Antibody variants against a DprA winged helix domain-containing protein

The starting design is an antibody Fv lying across helices and loops of a DprA winged helix domain-containing protein from Nitrospirota. All structures and outcomes here come from computation, not from an assay.

Target: MNIRQDERDDASMSNRRLLELLRERGPQTLDHLCAISELGWSQVLLAVDRLSRTREVVLHLIGPCEYHVSLTGADR

Starting design: VH: EVQLVQSGAEVKKPGASVKVSCKASGYSIYIAVFHWVRQAPGQGLEWIGGISLKFGKTIYRRKFQGRVTMTADTSTSTVYMELSSLRSEDTAVYYCARLDPVYSQYWGQGTLVTVSS VL: DVQVTQSPSSLSASVGDRVTITCRSSQSFPSSSGVILISWYLHKPGKAPQLLIYENSNRASGVPDRFSGSGSGTDFTLTISSLQPEDFATYYCMQEYGGTITFGQGTKVEIK

Modelled complex:
């Protein structure tokens, strides 16, 4: 039996850090998340990918390779 | 099921270039972050760099800056690493990998690149 | 470049032994994020590396609870509480900082 992805996502401090930043500051560009999270771009990209697959965040394309990240269900 | 299948072994002379491919199945490479890691005989693992198509980002370890280029082709689900100006110390097994610690990690089978005169 | 060093470079142990491997980073963790981006891998010849521990102390899926990670600041430890026959391998710590991944040089765990 395979462990579900969302069960492992609950253990990730990187995921929790990004969700915390989005709750505290509202929607952010992806580049700004890299700057303020201090996780490094690879970990931010992985965490945003994981959280979007679980529908905890939403990505909106706002320019060439430029994304706006927000909590699912938040006003934008 | 996600699989990463790499191109076959290569033998190169010093000064040449090599381009290793890594075909992903069961997963879109557009939204992933892929890394290249190598291991020379009798040595440890060495990270070379990483690429994300969706986010338009590449990063190379400084040691390889100027000699490595990483690209991808979403239409064939293939990631590439090209290493130029090869030297004998570049002889290694080269791995592509998805190094997401939360999801299952996926590693290619490795590609032996041998640089000899 | 950020450096990560492991000790010991090799050790001999018997099945059932407690094994401790140490990794020292040139960077202090956690960062202001509160996250410790230190991971531990197991690697056997001819096979892909296997993730054991991520974010310092989280076991990866399917990894037995005899593997544990701990540490803070610059010093991190992988502990195998009771070594099993399948655990004879080379172990690597891995650090991510500033988008750069660095592996330690490895620790070979051999049968005594």
């Amino acid at each position: 039996m395979n462990i579900r992805q969302d069960e492992r996502d609950d253990a990730s401090m990187s995921n929790r850090r990004l969700l915390e930043l989005l709750r505290e500051r509202g929607p952010q560009t992806l580049d700004h998340l890299c700057a303020i999270s201090e996780l490094g771009w690879s970990q931010v990209l992985l965490a945003v990918d994981r959280l979007s697959r679980t529908r905890e965040v939403v990505l909106h394309l706002i320019g060439p390779c430029e994304y706006h990240v927000s909590l699912t269900g938040a006003d934008r | 099921e996600v699989q990463l299948v790499q191109s076959g072994a290569e033998v190169k002379k010093p000064g040449a270039s090599v381009k290793v491919s890594c075909k992903a199945s069961g997963y879109s490479i557009y939204i992933a972050v892929f890394h290249w890691v190598r291991q020379a005989p009798g040595q440890g693992l060495e990270w070379i760099g990483g690429i994300s198509l969706k986010f338009g980002k590449t990063i190379y370890r400084r040691k390889f800056q100027g000699r490595v280029t990483m690209t991808a082709d979403t239409s064939t689900s293939t990631v590439y690493m090209e290493l130029s100006s090869l030297r004998s110390e570049d002889t290694a097994v080269y791995y592509c990998a998805r190094l997401d610690p939360v999801y299952s990690q996926y590693w290619g089978q490795g590609t032996l690149v041998t640089v000899s005169s | 470049d950020v450096q990560v060093t492991q000790s010991p470079s090799s050790l001999s142990a018997s099945v059932g032994d407690r094994v401790t491997i140490t990794c020292r980073s040139s960077q202090s963790f956690p960062s202001s994020s509160g996250v410790i981006l230190i991971s531990w891998y197991l690697h056997k010849p001819g096979k892909a590396p296997q993730l054991l521990i991520y974010e310092n102390s989280n076991r990866a899926s399917g990894v037995p609870d005899r593997f544990s990670g701990s540490g803070s600041g610059t010093d991190f430890t992988l502990t195998i509480s009771s070594l099993q026959p399948e655990d004879f391998a080379t172990y690597y710590c891995m650090q991510e900082y500033g988008g750069t991944i660095t592996f330690g040089q490895g620790t070979k765990v051999e049968i005594k």

Numbering is sequential along each chain. Heavy-chain Val33, Phe55 and Ile59 cover a hydrophobic patch formed by target Leu30, Trp41, Leu45, Leu46 and Tyr67. Around it, heavy-chain Lys57, Arg98 and Asp100 make salt bridges to target Asp31, Asp49 and Arg50, respectively. The light chain meets the target around Met13 and Leu39. Each variant is compared with the parent sequence, the best design so far.

What is the effect of arginine in place of heavy-chain Val102 and leucine in place of light-chain Tyr54?

Result: The pair is predicted to be neutral, so the parent sequence stays. The pose shifts, and Leu54 makes no lasting contact. Arg102 trades valine's packing for a hydrogen bond to the target's Asp10 backbone, a gain perhaps offset by repulsion from target Arg50.

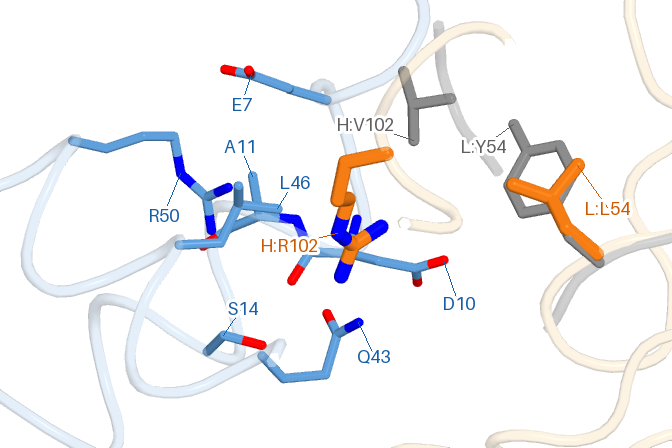
Heavy-chain Arg102 and light-chain Leu54 (orange) with target Asp10, Ala11 and Arg50 (blue), the old side chains (gray) overlaid on the new pose. Each close-up shows one of several predicted models, with close polar atoms joined by dashes; the text counts only contacts that most of the models share.

What follows from aspartate in place of heavy-chain Tyr27 and asparagine in place of light-chain Glu96?

Result: Predicted binding is weaker. Asp27 lacks tyrosine's hydrogen bond to target Arg53, probably for want of reach, while Asn96 bonds to target Ser42 instead of Gln43. Either change could be responsible.

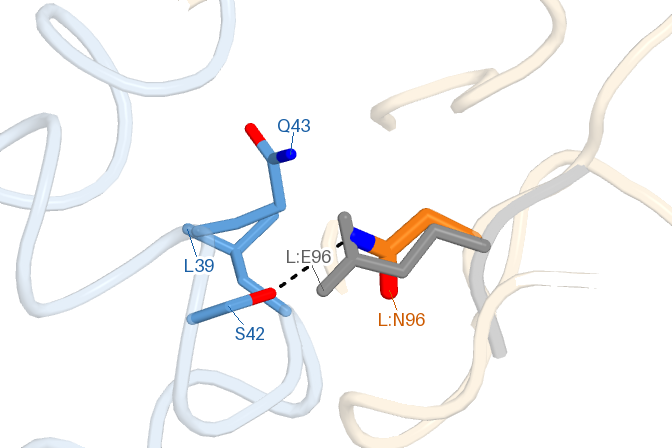
Light-chain Asn96 replacing glutamate, with target Leu39, Ser42 and Gln43.

How does the design fare with asparagine in place of both heavy-chain Val102 and Tyr103?

Result: Predicted binding is about the same. Both positions give up their packing, including that against target Arg50, which suggests these side chains are dispensable here.

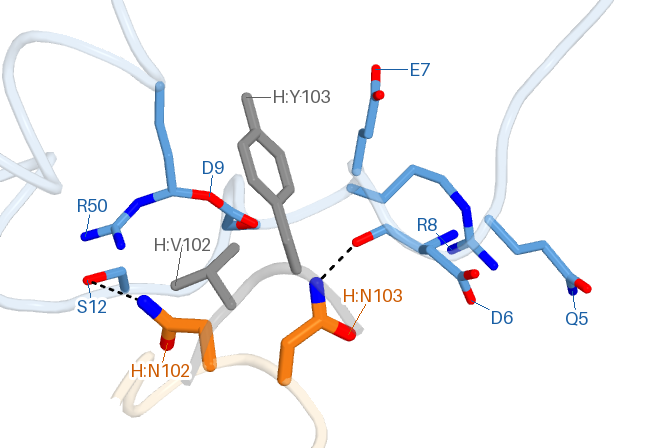
Heavy-chain Asn102 and Asn103 replacing valine and tyrosine, with target Gln5, Arg8, Asp9 and Arg50.

What about glutamate in place of heavy-chain Gln105 and lysine in place of light-chain Gly99?

Result: This variant is computed to be favorable and becomes the parent sequence. Position 105 has no stable contact before or after, and Lys99, like glycine, only grazes target Trp41, so direct contacts do not explain the gain. Elsewhere, heavy-chain Lys54 gains a backbone hydrogen bond to target Tyr67.

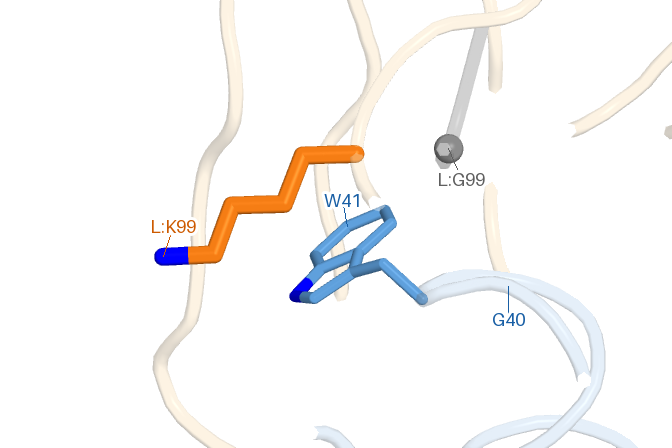
Light-chain Lys99 replacing glycine, with target Gly40 and Trp41.

What happens with leucine in place of heavy-chain Phe55 and phenylalanine in place of both light-chain Leu37 and Asn58?

Result: The calculation strongly disfavors this variant. Phe55 nestles against target Leu30, Leu45, Val48, Asp49, Leu59 and Tyr67, whereas the smaller leucine keeps only Leu30 and Tyr67. Phe37 retains the old contacts and Phe58 adds packing, so the lost heavy-chain ring is the likeliest cause, though it is not tested alone.

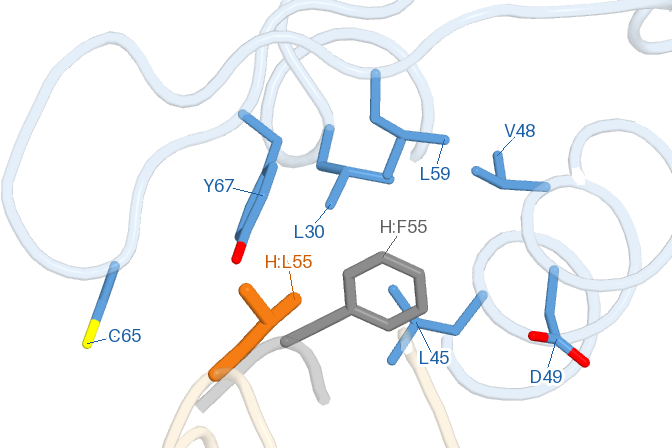
Heavy-chain Leu55 replacing phenylalanine, with target Leu30, Leu45, Val48, Leu59 and Tyr67.

What comes of arginine in place of light-chain Pro30 and leucine in place of light-chain Gly98?

Result: The replacements are computed to be neutral. Position 30 engages the target in neither form. Position 98 bonds to target Trp41 backbone to backbone, which leucine can do as well as glycine.

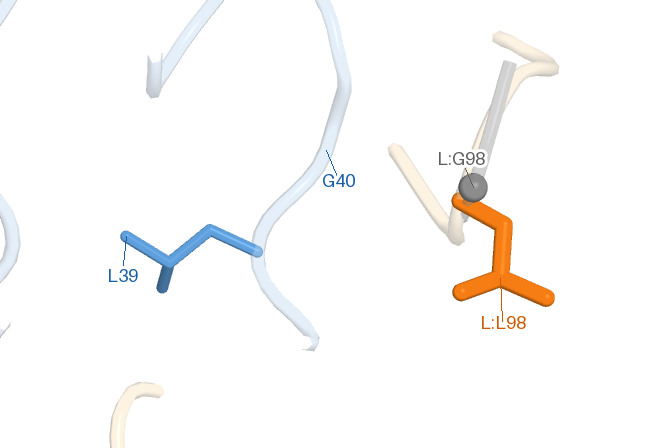
Light-chain Leu98 replacing glycine, with target Leu39 and Gly40.

How does the design respond to tryptophan in place of heavy-chain Val33 and asparagine in place of light-chain Glu55?

Result: It is expected to be a much weaker binder. Trp33 gains a hydrogen bond to the target's Ser42 backbone but loses valine's contact with Trp41, and Asn55 loses the hydrogen bond to target Ser14. Excess bulk at the first site or shorter reach at the second may be the cause.

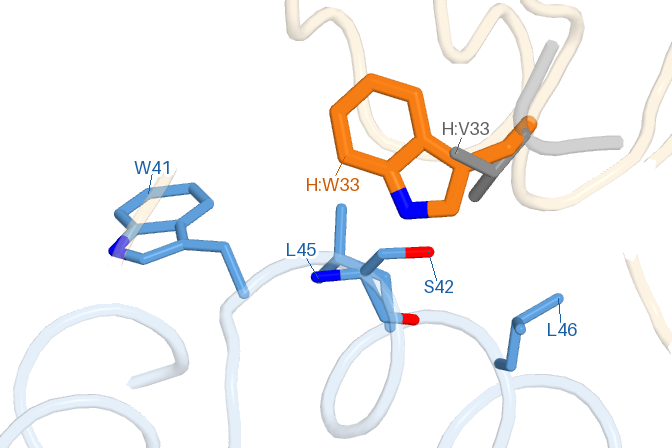
Heavy-chain Trp33 replacing valine, with target Trp41, Ser42, Leu45 and Leu46.

What about aspartate in place of heavy-chain Tyr103, histidine in place of light-chain Ser33 and tyrosine in place of light-chain Glu96?

Result: Predicted binding hardly changes. Asp103 leaves target Arg50, His33 leaves target Arg17 and Glu38, and Tyr96 exchanges glutamate's hydrogen bonds for packing against target Gln43. New contacts may compensate, including a hydrogen bond from heavy-chain His35 to target Ser42.

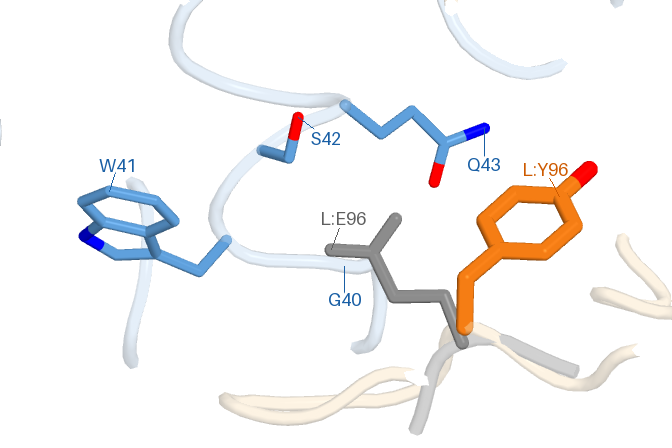
Light-chain Tyr96 replacing glutamate, with target Gly40 through Gln43.

What follows from phenylalanine in place of heavy-chain Leu99, aspartate in place of heavy-chain Val102 and lysine in place of light-chain Gly98?

Result: The calculation favors the combination, and all three enter the parent sequence. Phe99, like leucine, only brushes the target. Asp102 trades packing against target Arg50 for a backbone hydrogen bond to Arg8, and its charge may suit those arginines. Lys98 keeps the backbone bond to target Trp41 and adds one to Leu39. No single replacement can be credited.

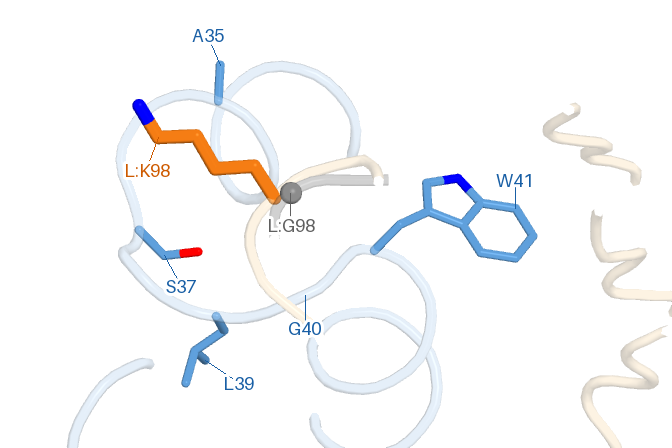
Light-chain Lys98 replacing glycine, with target Leu39, Gly40 and Trp41.

What is the effect of leucine in place of heavy-chain Ile59 and aspartate in place of light-chain Glu96?

Result: The pair is predicted to be neutral. Leu59 preserves the hydrophobic contact with target Trp41. The shorter Asp96 loses hydrogen bonds to target Trp41, Ser42 and Gln43, so these apparently contribute little.

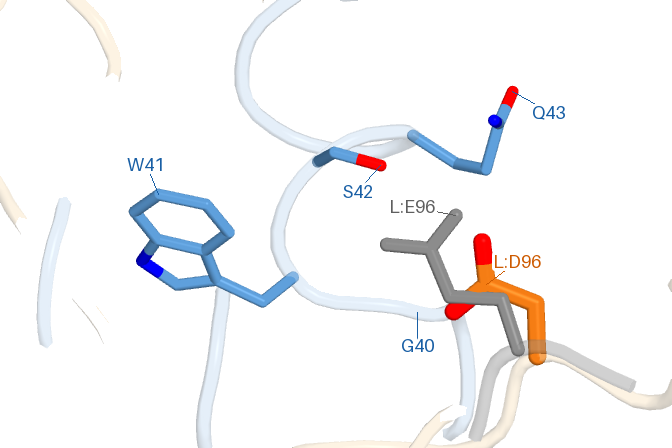
Light-chain Asp96 replacing glutamate, with target Trp41, Ser42 and Gln43.

What if aspartate in place of light-chain Glu96 comes with valine in place of heavy-chain Pro101?

Result: Again, predicted binding is essentially unchanged. Asp96 sheds the same bonds. Val101 rests against target Asp49 and Arg50 instead of Leu46 and Arg53, keeping the backbone hydrogen bond to Arg50, so the proline ring seems unnecessary.

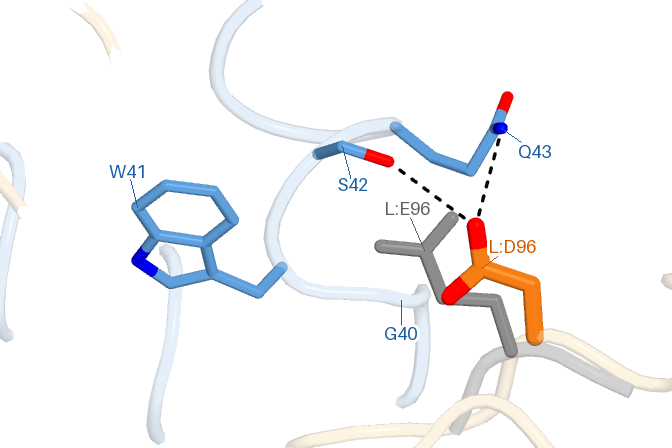
Light-chain Asp96 replacing glutamate, with target Gly40 through Gln43.

What happens with leucine in place of heavy-chain Lys54 and asparagine in place of light-chain Lys98?

Result: This variant is predicted to be deleterious. Leu54 still touches target Asp49 but cannot form lysine's salt bridge, and Asn98 loses the backbone bonds to target Leu39 and Trp41. Both losses plausibly contribute.

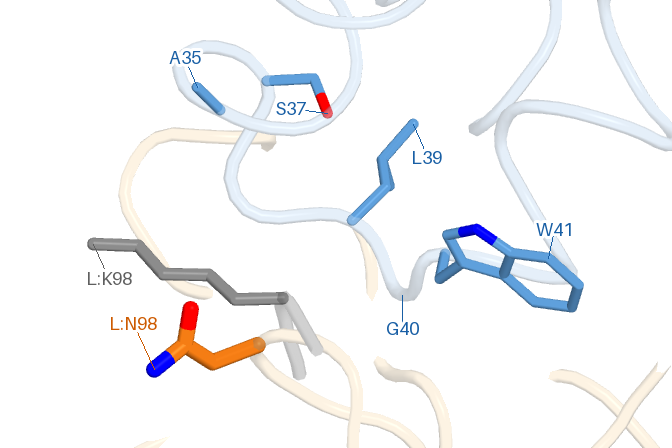
Light-chain Asn98 replacing lysine, with target Leu39, Gly40 and Trp41.

How does the design fare with histidine in place of heavy-chain Asp102 and aspartate in place of light-chain Lys99?

Result: The change is computed to be unfavorable. His102 loses the backbone bond to target Arg8, but neutral variants lose it too, and Asp99 grazes target Trp41 just as lysine does. The contacts explain little; longer-range effects of the altered charges may matter.

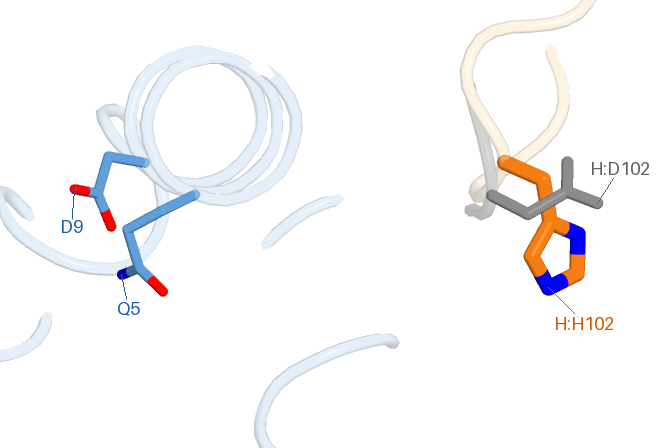
Heavy-chain His102 replacing aspartate, with target Gln5 and Asp9.

What comes of isoleucine in place of heavy-chain Asp102, proline in place of light-chain Glu96 and arginine in place of light-chain Tyr97?

Result: Predicted binding is far weaker, even though Arg97 turns a packing contact with target Glu38 into a salt bridge. Ile102 swaps the bond to target Arg8 for packing against Arg50, and Pro96 loses glutamate's hydrogen bonds. Since Asp96 loses those harmlessly, proline may instead distort the loop, although the other replacements could share the blame.

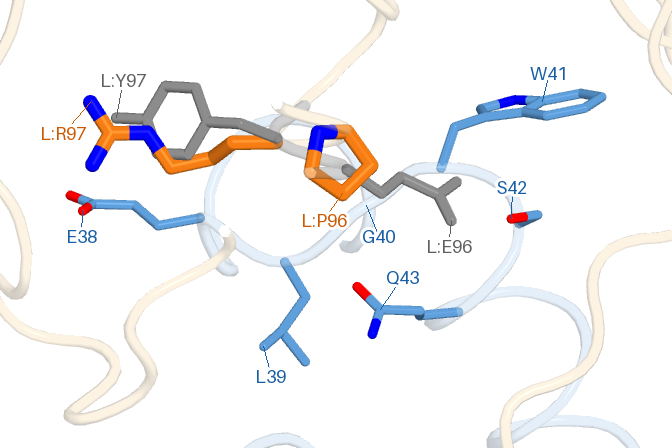
Light-chain Pro96 and Arg97 replacing glutamate and tyrosine, with target Glu38 through Gln43.

What about valine in place of heavy-chain Pro101, glycine in place of heavy-chain Tyr103 and aspartate in place of light-chain Glu96?

Result: The set is computed to be neutral. Val101 keeps the backbone bond to target Arg50, while Asp96 makes just a backbone bond to target Gly40. Tyrosine's contacts with target Arg8, Ser12 and Arg50 vanish, perhaps balanced by target Arg4, which now bonds to the Gly103 backbone and pairs with heavy-chain Glu105.

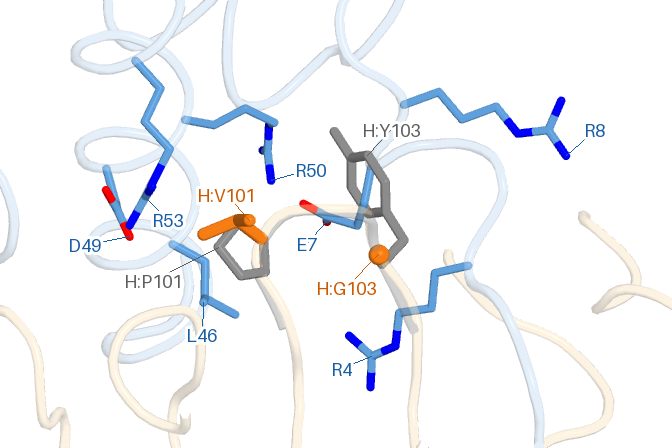
Heavy-chain Val101 and Gly103 replacing proline and tyrosine, with target Arg4, Arg8, Asp49 and Arg50.

What happens with asparagine in place of heavy-chain Ile31 and isoleucine in place of heavy-chain Thr58?

Result: The pair is predicted to be beneficial and joins the parent sequence. Before and after, position 31 only skims target Leu46 and Asp49, and position 58 target Trp41; Asn31 also brushes target Arg53. The gain may be indirect, as heavy-chain Tyr103 now bonds to target Asp9 and light-chain Leu37 reaches target Met13.

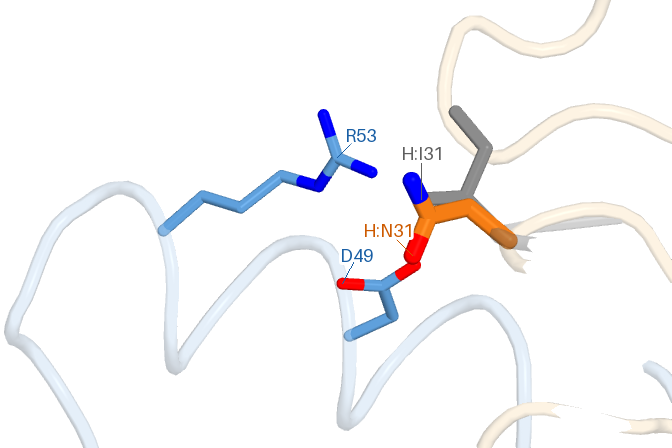
Heavy-chain Asn31 replacing isoleucine, with target Asp49 and Arg53.

What follows from tyrosine in place of heavy-chain Phe55 and glutamate in place of heavy-chain Tyr103?

Result: This variant is expected to be a weaker binder. Tyr55 gains a hydrogen bond to target Asp49 but loses Val48. Glu103 forms a salt bridge with target Arg50 but loses Arg8, Asp9 and Asn15. Position 103 tolerates several replacements in earlier parent sequences, so a polar hydroxyl in the hydrophobic patch is the more likely culprit.

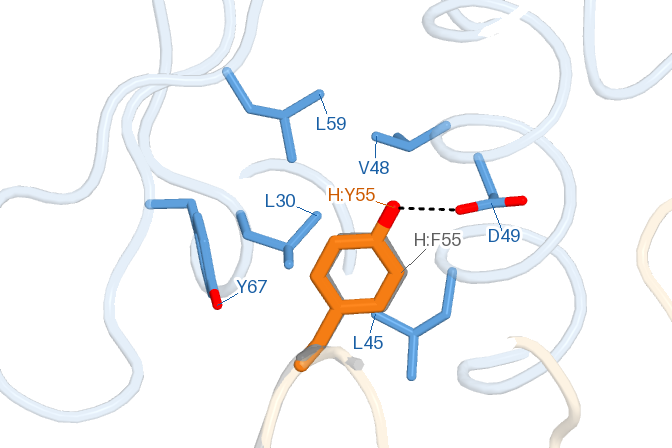
Heavy-chain Tyr55 replacing phenylalanine, with target Leu30, Val48, Asp49 and Tyr67.

The best design overall carries heavy-chain Asn31, Ile58, Phe99, Asp102 and Glu105 with light-chain Lys98 and Lys99. Its predicted binding is far stronger than the starting design's, and its interface is modelled with confidence.

Final design: VH: EVQLVQSGAEVKKPGASVKVSCKASGYSIYNAVFHWVRQAPGQGLEWIGGISLKFGKIIYRRKFQGRVTMTADTSTSTVYMELSSLRSEDTAVYYCARFDPDYSEYWGQGTLVTVSS VL: DVQVTQSPSSLSASVGDRVTITCRSSQSFPSSSGVILISWYLHKPGKAPQLLIYENSNRASGVPDRFSGSGSGTDFTLTISSLQPEDFATYYCMQEYKKTITFGQGTKVEIK

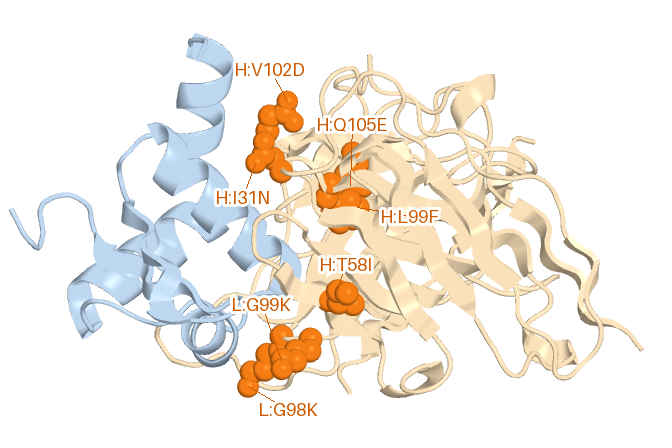
The final complex, with the target pale blue, the binder pale orange and side chains that differ from the start as orange spheres.

What the predictions favor must be inferred from replacements made in groups. The core appears to be hydrophobic cover from the heavy chain: phenylalanine at 55 against target Leu30, Leu45, Val48, Leu59 and Tyr67, with a compact valine at 33 and isoleucine or leucine at 59 against target Trp41. At the rim, the favored designs have heavy-chain Lys54 and Lys57 opposite target Asp49 and Asp31, and heavy-chain Asp102 near target Arg8. In the light chain they have Glu55 bonding to target Ser14, and lysines at 98 and 99, the former pairing its backbone with target Leu39 and Trp41.

Heavy-chain positions 101 and 103 and light-chain position 96 tolerate more change than their contacts suggest. The predictions disfavor combinations that put leucine or tyrosine at heavy-chain 55, tryptophan at heavy-chain 33, aspartate at heavy-chain 27, asparagine at light-chain 55 or proline at light-chain 96, as well as those that remove the charges of heavy-chain Lys54 and Asp102 or replace light-chain Lys98 and Lys99.